Biochemist: The target is a Rieske domain-containing protein from Leadbetterella byssophila. How can a small helical binder grip a site that mixes greasy strand residues with polar, proline-rich loops?

Target: MKKALIPLLALFLLSCEEGTLPDPSPGNPDALNLSLDLDHSEYSKLRTVGQSHLLVKEKIIVARIEGNNFKAVSGYCPSDGITPITYNSSNKTFSCSKDNITYDLDGKAKSGGNHLTAYKAWFVVNNSNGIVRIAEN

Starting binder: QLERIRRELERALEEYIELRRRYGSRRYDQQFYQYIDRQQERYYGEYEELQDHLNRLQERRYQFAQQQ

The predicted pose of the binder on its target:
Amino acid sequence: MKKALIPLLALFLLSCEEGTLPDPSPGNPDALNLSLDLDHSEYSKLRTVGQSHLLVKEKIIVARIEGNNFKAVSGYCPSDGITPITYNSSNKTFSCSKDNITYDLDGKAKSGGNHLTAYKAWFVVNNSNGIVRIAEN
Amino acid sequence: QLERIRRELERALEEYIELRRRYGSRRYDQQFYQYIDRQQERYYGEYEELQDHLNRLQERRYQFAQQQ
């Protein structure tokens, strides 16, 4: 009869008499919330460490740094908003080829200039190639 | 504080396993997936080893579910 065994999953199980789960909190509907299924051919380059993918619509570049570690930053140079940012796997940096500016993995310019926006980017295991989740910081 | 967080996450997997065995519903699989995703966002950037730990919990969950 001891009901104390439920509290660890309370956020998921509070409403259930044995597994029906509650409503989530209302999110910020304008908040960026992306899921990149790596089984999808569009994102297949992210199955390989050292590769990157430019999300043209969202203006974000996502790179697979090592293992299941991902980084995501602004996908276009701050100076013009149209030149793509590239990822350099050899030294684990992003760069703007127009201005020859190099950025660290958190989007900080190494030589002065505007920083890139950094996003949260994490990997979620599934039974296949996994999912990359992207959200605003 | 890190060790307390780790213990809570391990208990969450234990509770998932108990519920999955007791009721046999695949809804707990999705609930645990979403729980882990929320913790990965919540603790993003705070403790280097938590992302790996959270993913290992999810791997253990998949292994358990495949055995059912």

Structural biologist: It must cover nonpolar surface while satisfying nearby charges and backbone groups. Every structure and binding outcome here is a prediction, with no measured affinity behind it.

Biochemist: What about binder Tyr23 to Phe and Gln34 to His?

Structural biologist: Tyr23 rests on target Glu18, while Gln34 has no steady partner. Predicted binding is about unchanged, so the start remains the working design. Neither new residue holds the target, suggesting the Glu18 contact is dispensable.

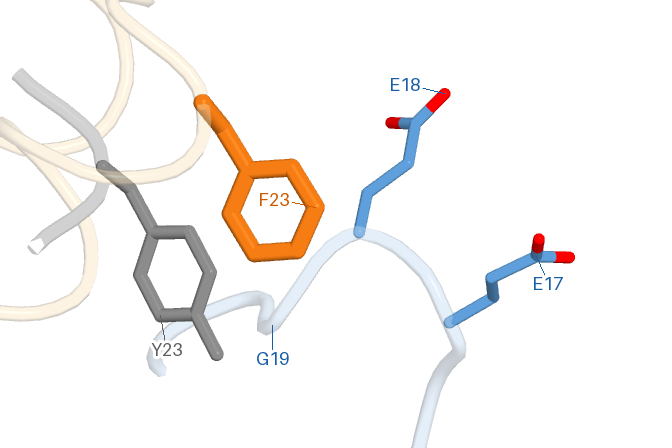
Tyr23 to Phe near target Glu18, with the old side chain gray, the new orange and target residues blue. Each close-up shows one of several predicted models, with close polar atoms joined by dashes; a bond that most other predictions lack is treated as absent in the text.

Biochemist: Glu8 to Gln, Arg27 to Glu and Asp37 to Glu?

Structural biologist: Glu8 is free, Arg27 touches target Gly19, and Asp37 hydrogen-bonds to target Trp122 and pairs with Arg133. The variant ranks worse. Glu37 keeps only the salt bridge, and contacts with target Glu18, Gly19 and Leu21 disappear, so the blame may be shared.

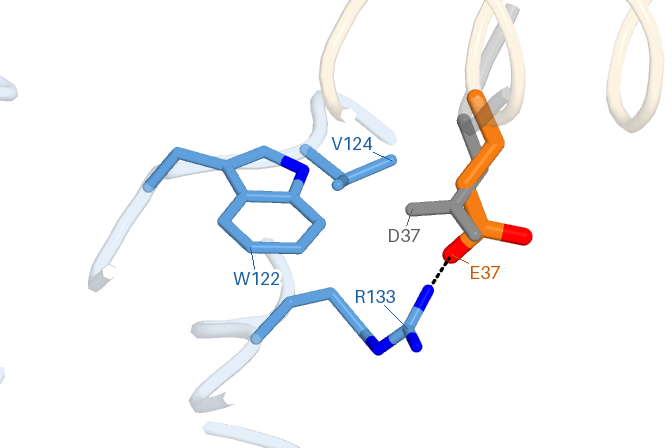
Asp37 to Glu beside target Trp122 and Arg133.

Biochemist: Ala12 to Val with Gln51 to Asn?

Structural biologist: Ala12 grazes target Leu8 and Leu9, and Gln51 grazes Trp122. Predicted binding is much weaker, with no reliable placement. Such faint contacts hardly explain it.

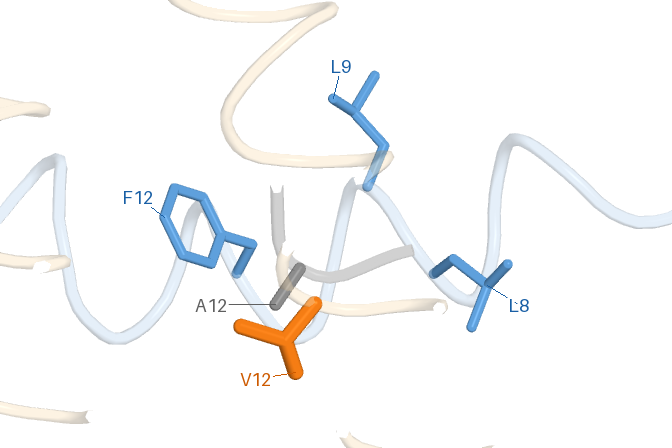
Ala12 to Val near target Leu8 and Leu9.

Biochemist: Tyr23 to His, Arg26 to Pro and Gln40 to Met?

Structural biologist: Tyr23 meets target Glu18, Arg26 is unengaged, and Gln40 lies on target Trp122, hydrogen-bonding to the Phe123 backbone. This ranks far worse and finds no convincing pose. Methionine cannot replicate that bond, and proline may disturb the second helix.

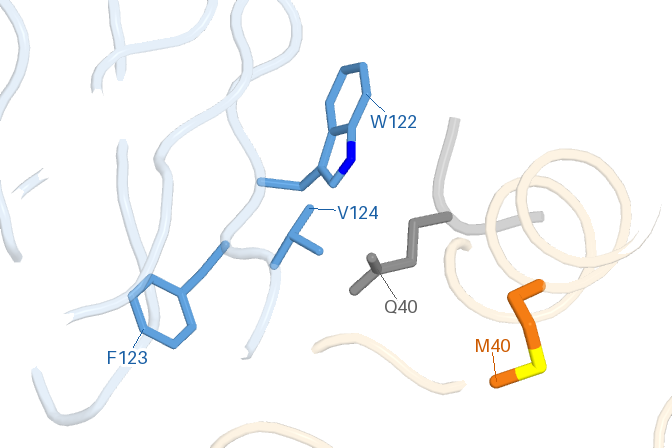
Gln40 to Met near target Trp122 and Phe123, overlaid on the earlier pose.

Biochemist: Ala12 to Phe and Glu59 to Tyr?

Structural biologist: Ala12 skims the target's leucines, and Glu59 contacts its Val125. The pair badly underperforms in silico. Docking becomes uncertain, perhaps because one ring lacks room.

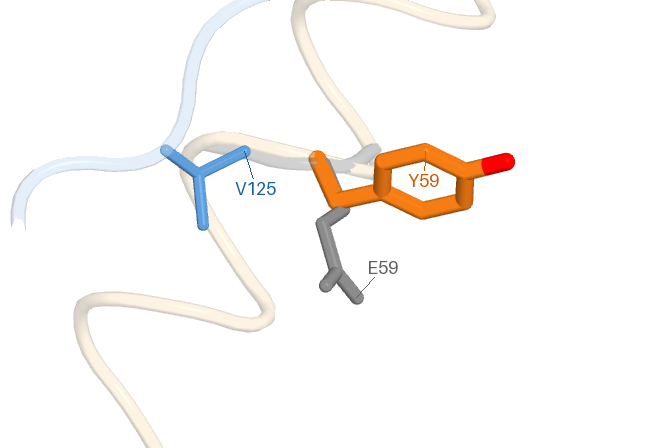
Glu59 to Tyr by target Val125, overlaid on the earlier pose.

Biochemist: Tyr23 to Lys and Asp37 to Leu?

Structural biologist: These contact target Glu18 and the Trp122–Arg133 patch, respectively. The change is predicted to diminish binding sharply, leaving no dependable pose. Leucine would plausibly leave Arg133 without its countercharge.

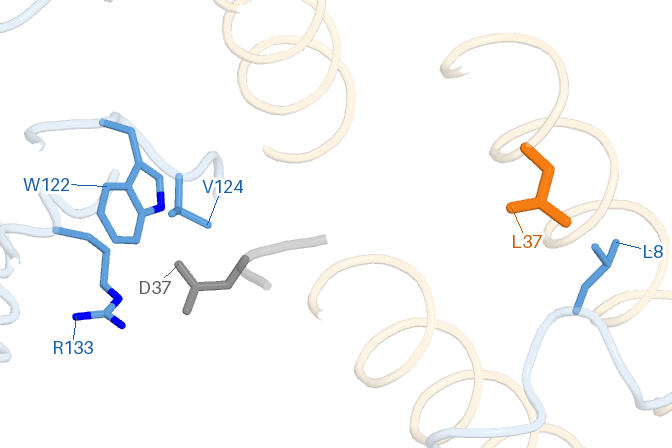
Asp37 to Leu near target Trp122 and Arg133, overlaid on the earlier pose.

Biochemist: Ser25 to Asn and Glu41 to Phe?

Structural biologist: Ser25 is an unengaged loop residue, and Glu41 leans on target Trp122. The variant ranks better and becomes the working design. The binder shifts, with Phe41 covering target Pro22, Lys120, Trp122 and Ala135. Asn25 touches nothing, so broader nonpolar packing is the likelier cause.

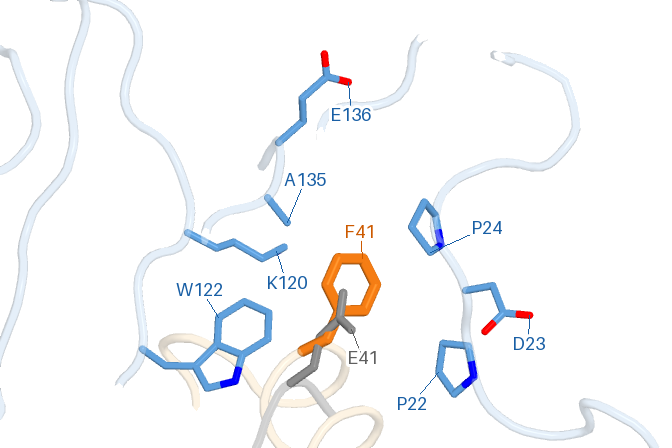
Glu41 to Phe among target Pro22, Lys120, Trp122 and Ala135.

Biochemist: Glu8 to Arg and Gln40 to Leu?

Structural biologist: Glu8 has no partner, while Gln40 sits against target Trp122. Predicted binding is far weaker, without a trustworthy pose. Branched, nonpolar leucine may suit this strand edge poorly.

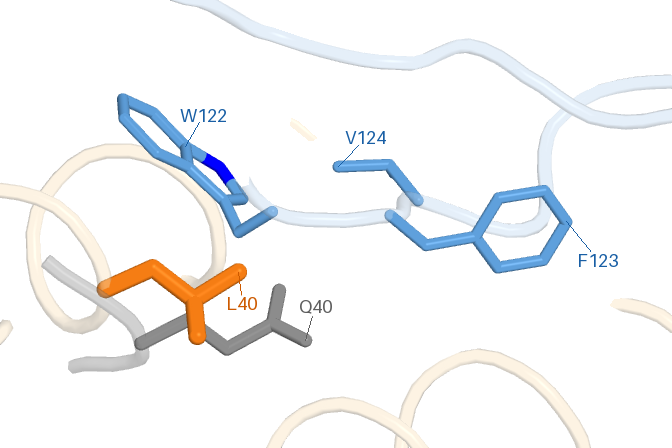
Gln40 to Leu beside target Trp122.

Biochemist: Glu8 to Arg with Phe41 to Gln?

Structural biologist: Glu8 is free, and Phe41 covers the patch around target Trp122. This ranks much worse. Arg8 reaches target Glu18 and Gly19, but Gln41 keeps only Trp122, and the binder's third helix loses contacts with target Val124 and Asn126. The shifted pose may be the problem.

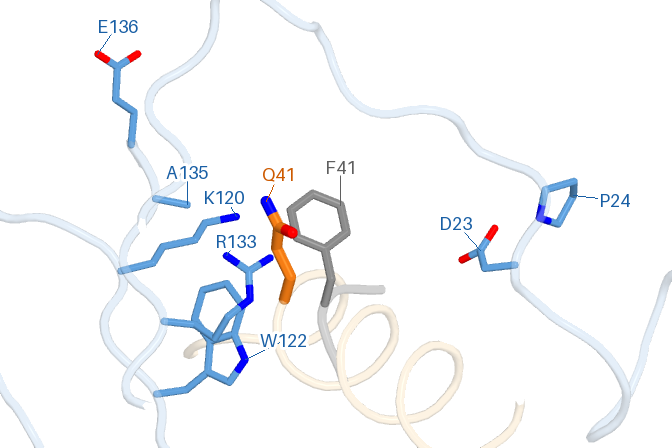
Phe41 to Gln near target Lys120, Trp122 and Ala135.

Biochemist: Gln31 to Met, Gln39 to Tyr and Phe41 to Gln?

Structural biologist: Gln31 is now unengaged, Gln39 touches target Leu21, and Phe41 covers that same patch. The combination outperforms the working design in silico and replaces it. Met31 stays free, and Tyr39 lies on target Pro24, a natural partner for rings. Gln41 now touches target Trp122 and Ala135 and makes a backbone hydrogen bond with Lys120, so its worth apparently depends on context.

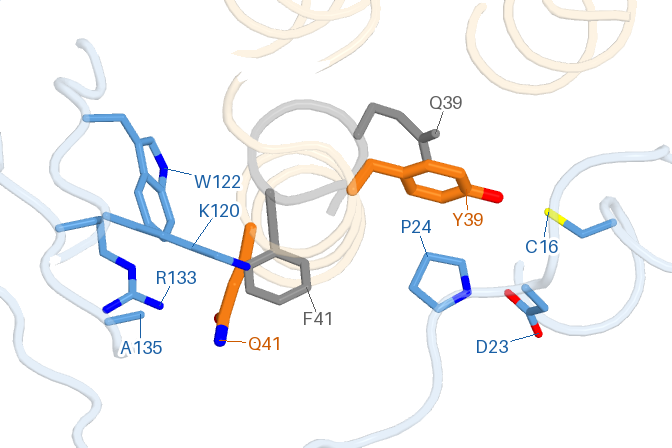
Phe41 to Gln and Gln39 to Tyr near target Pro24, Lys120 and Trp122.

Biochemist: Gln40 to Met and Arg61 to Tyr?

Structural biologist: Gln40 contacts target Trp122, and Arg61 hydrogen-bonds to Asn126 and the Val125 backbone. Predicted binding is much weaker. Met40 still meets Trp122, but Tyr61 loses the target, which suggests arginine's long polar reach matters.

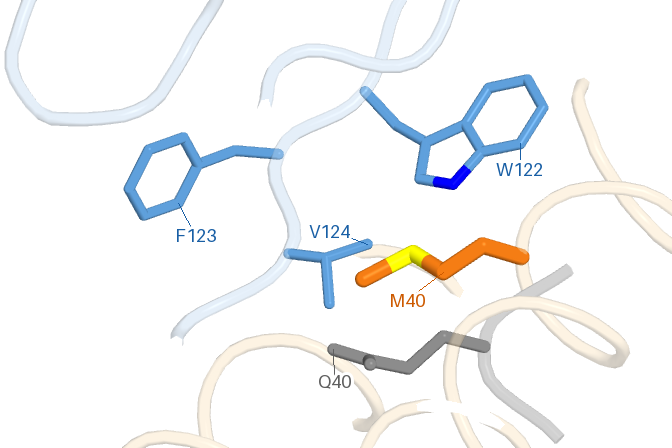
Gln40 to Met against target Trp122.

Biochemist: Phe32 to Met and Tyr35 to Arg?

Structural biologist: Neither holds the target steadily. The variant ranks far worse, with no settled pose. Contacts don't explain this, though the rings might support the binder's fold.

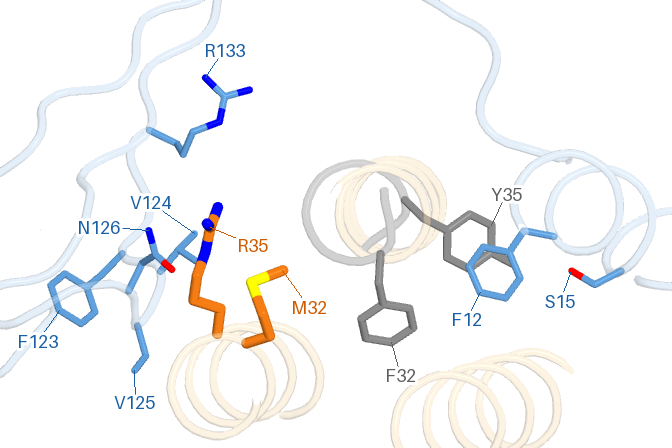
Tyr35 to Arg and Phe32 to Met near target Phe12 and Val124, overlaid on the earlier pose.

Biochemist: Glu8 to Arg and Gln58 to Met?

Structural biologist: Glu8 remains free, and Gln58 touches target Val124. The pair is predicted to boost binding and is carried forward. Arg8 forms a salt bridge with target Asp23 and hydrogen-bonds to the Leu21 backbone, while binder Tyr35 also engages Asp23. Met58 offers Val124 a greasier partner. Both may help, although Arg8 accompanied losses in other settings.

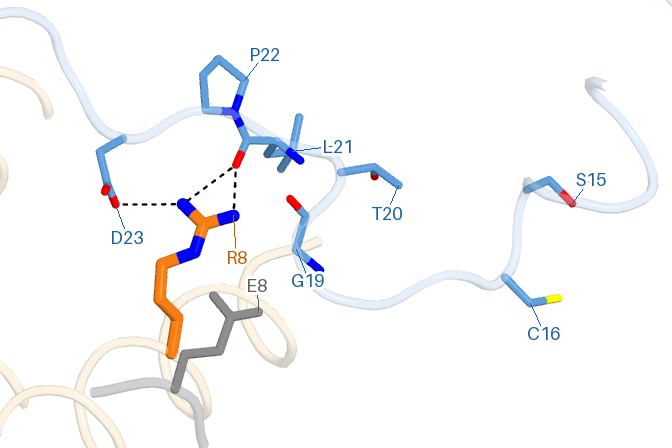
Glu8 to Arg beside target Leu21 and Asp23.

Biochemist: Arg7 to Pro and Tyr33 to His?

Structural biologist: Arg7 has no partner, and Tyr33 spans target Val124 and Asn126. This underperforms in silico. The smaller His33 keeps only Val124, and Pro7, still unengaged, may strain the first helix.

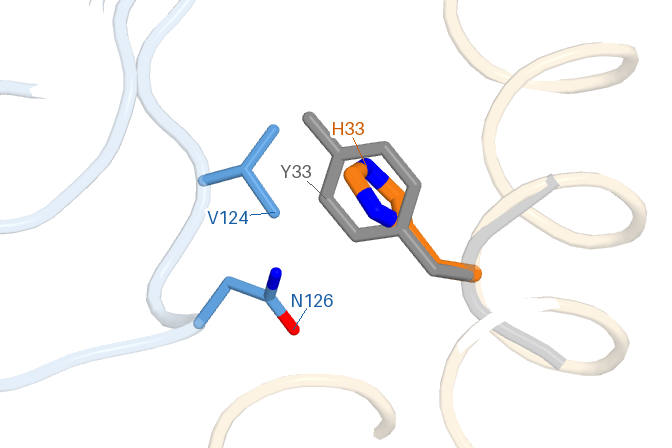
Tyr33 to His by target Val124 and Asn126, with the old binder overlaid on the new pose.

Biochemist: Met58 to Gln and Arg61 to Tyr?

Structural biologist: Met58 rests on target Val124, and Arg61 bonds to Asn126. Predicted binding is far weaker. Gln58 only brushes the target, Tyr61 again lets go, and binder Tyr33 loses its contacts. Either replacement could loosen this end of the interface.

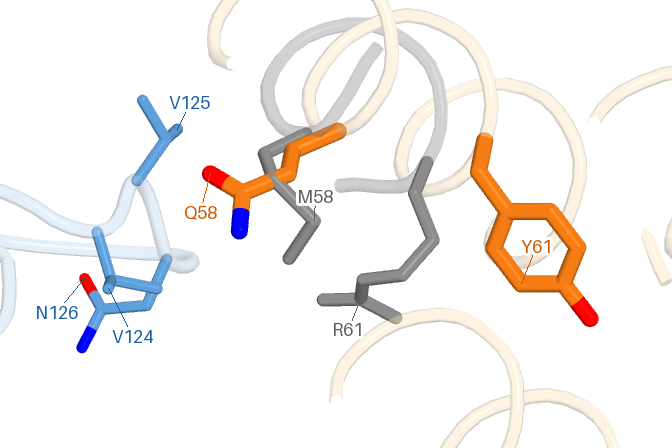
Met58 to Gln and Arg61 to Tyr near target Val124 and Asn126.

Biochemist: Arg42 to Val, Asn55 to Trp and Arg61 to Thr?

Structural biologist: Arg42 lies against target Pro24, Asn55 skims Phe123, and Arg61 holds Asn126. The variant ranks much worse and cannot be placed reliably. Two long side chains shrink while another grows, so the cause is ambiguous.

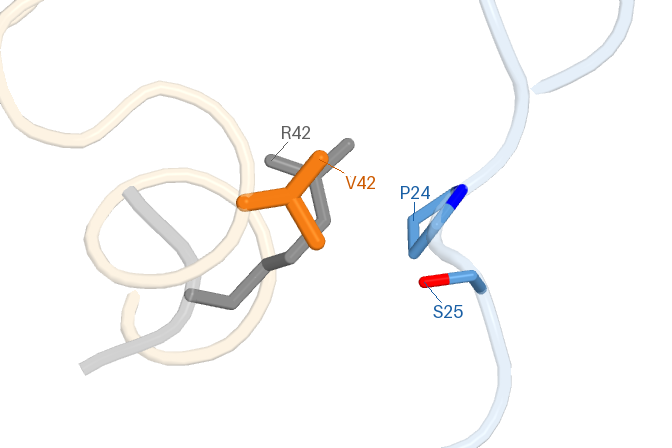
Arg42 to Val near target Pro24.

Biochemist: Arg4 to Ser, Arg8 to Lys and Arg11 to Lys?

Structural biologist: Arg4 and Arg11 graze target Thr20 and Glu18, while Arg8 holds Leu21 and Asp23. The ranking is essentially level, so the working design stays. Lys8 preserves both interactions, suggesting either positive side chain serves.

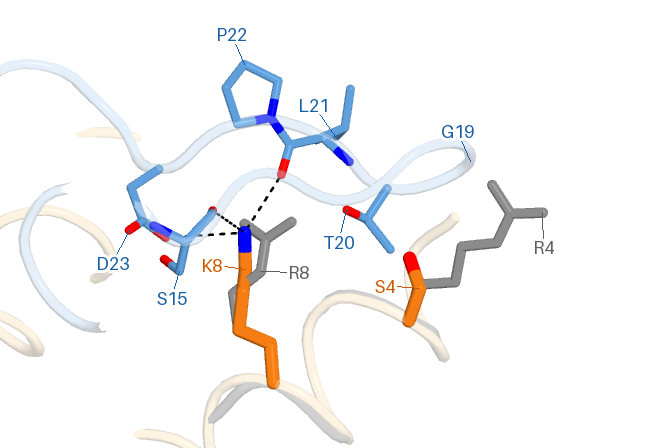
Arg8 to Lys and Arg4 to Ser near target Thr20, Leu21 and Asp23, with the old binder overlaid on the new pose.

Biochemist: Arg7 to Glu, Arg8 to Lys and Arg11 to Tyr?

Structural biologist: Of these, only Arg8 engages firmly, at target Leu21 and Asp23. Predicted binding is about the same, and nothing is adopted. Lys8 again substitutes, and Tyr11 reaches target Leu11 without evident benefit.

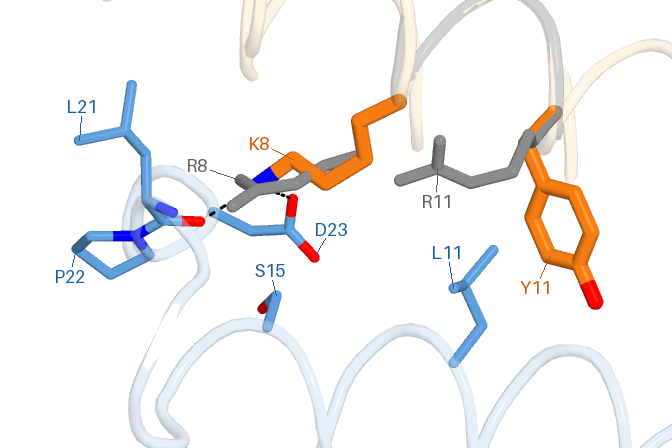
Arg8 to Lys and Arg11 to Tyr near target Leu11 and Asp23, with the old binder overlaid on the new pose.

Biochemist: Arg7 to Leu, Asp37 to Leu and Gln40 to Lys?

Structural biologist: Arg7 is free, Asp37 pairs with target Arg133, and Gln40 hydrogen-bonds to Trp122. This is predicted to diminish binding greatly, and no credible pose emerges. Removing an acid and adding lysine near Arg133 probably spoils the charge match.

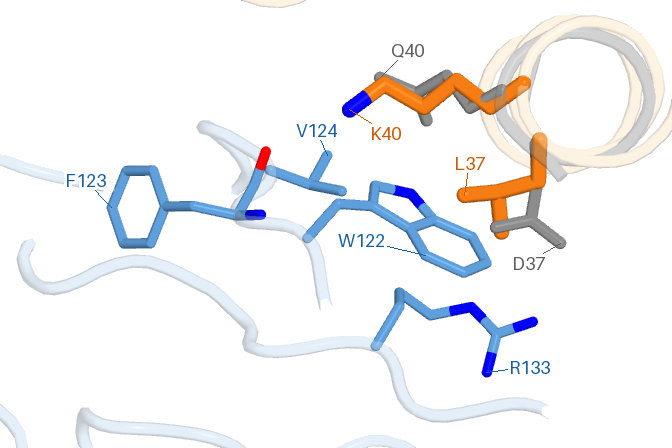
Gln40 to Lys and Asp37 to Leu near target Trp122 and Arg133, overlaid on the earlier pose.

Biochemist: Which design comes out best overall?

Structural biologist: The one carrying Arg8, Asn25, Met31, Tyr39, Gln41 and Met58. It ranks far better than the start, with a confidently predicted interface.

Final binder: QLERIRRRLERALEEYIELRRRYGNRRYDQMFYQYIDRYQQRYYGEYEELQDHLNRLMERRYQFAQQQ

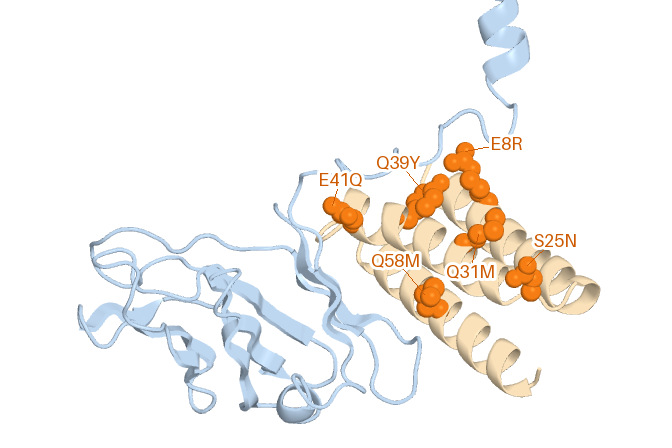
The final complex, with the target pale blue, the binder pale orange and side chains differing from the start as orange spheres.

Biochemist: So what does this target want?

Structural biologist: The predictions favor binder Gln40, Gln41 and Tyr44 around target Trp122, with Asp37 opposite Arg133. The target's Asp23–Pro24 loop suits arginine or lysine at binder position 8 and tyrosines at 35 and 39. Along target Val124 to Asn127, they favor packing from Tyr33, Met58, Glu59 and Tyr62, plus hydrogen bonding from Arg61. They discourage replacing Asp37, Gln40 or Arg61, enlarging Ala12, and putting proline in helices, though each warning rests on replacements made in combination.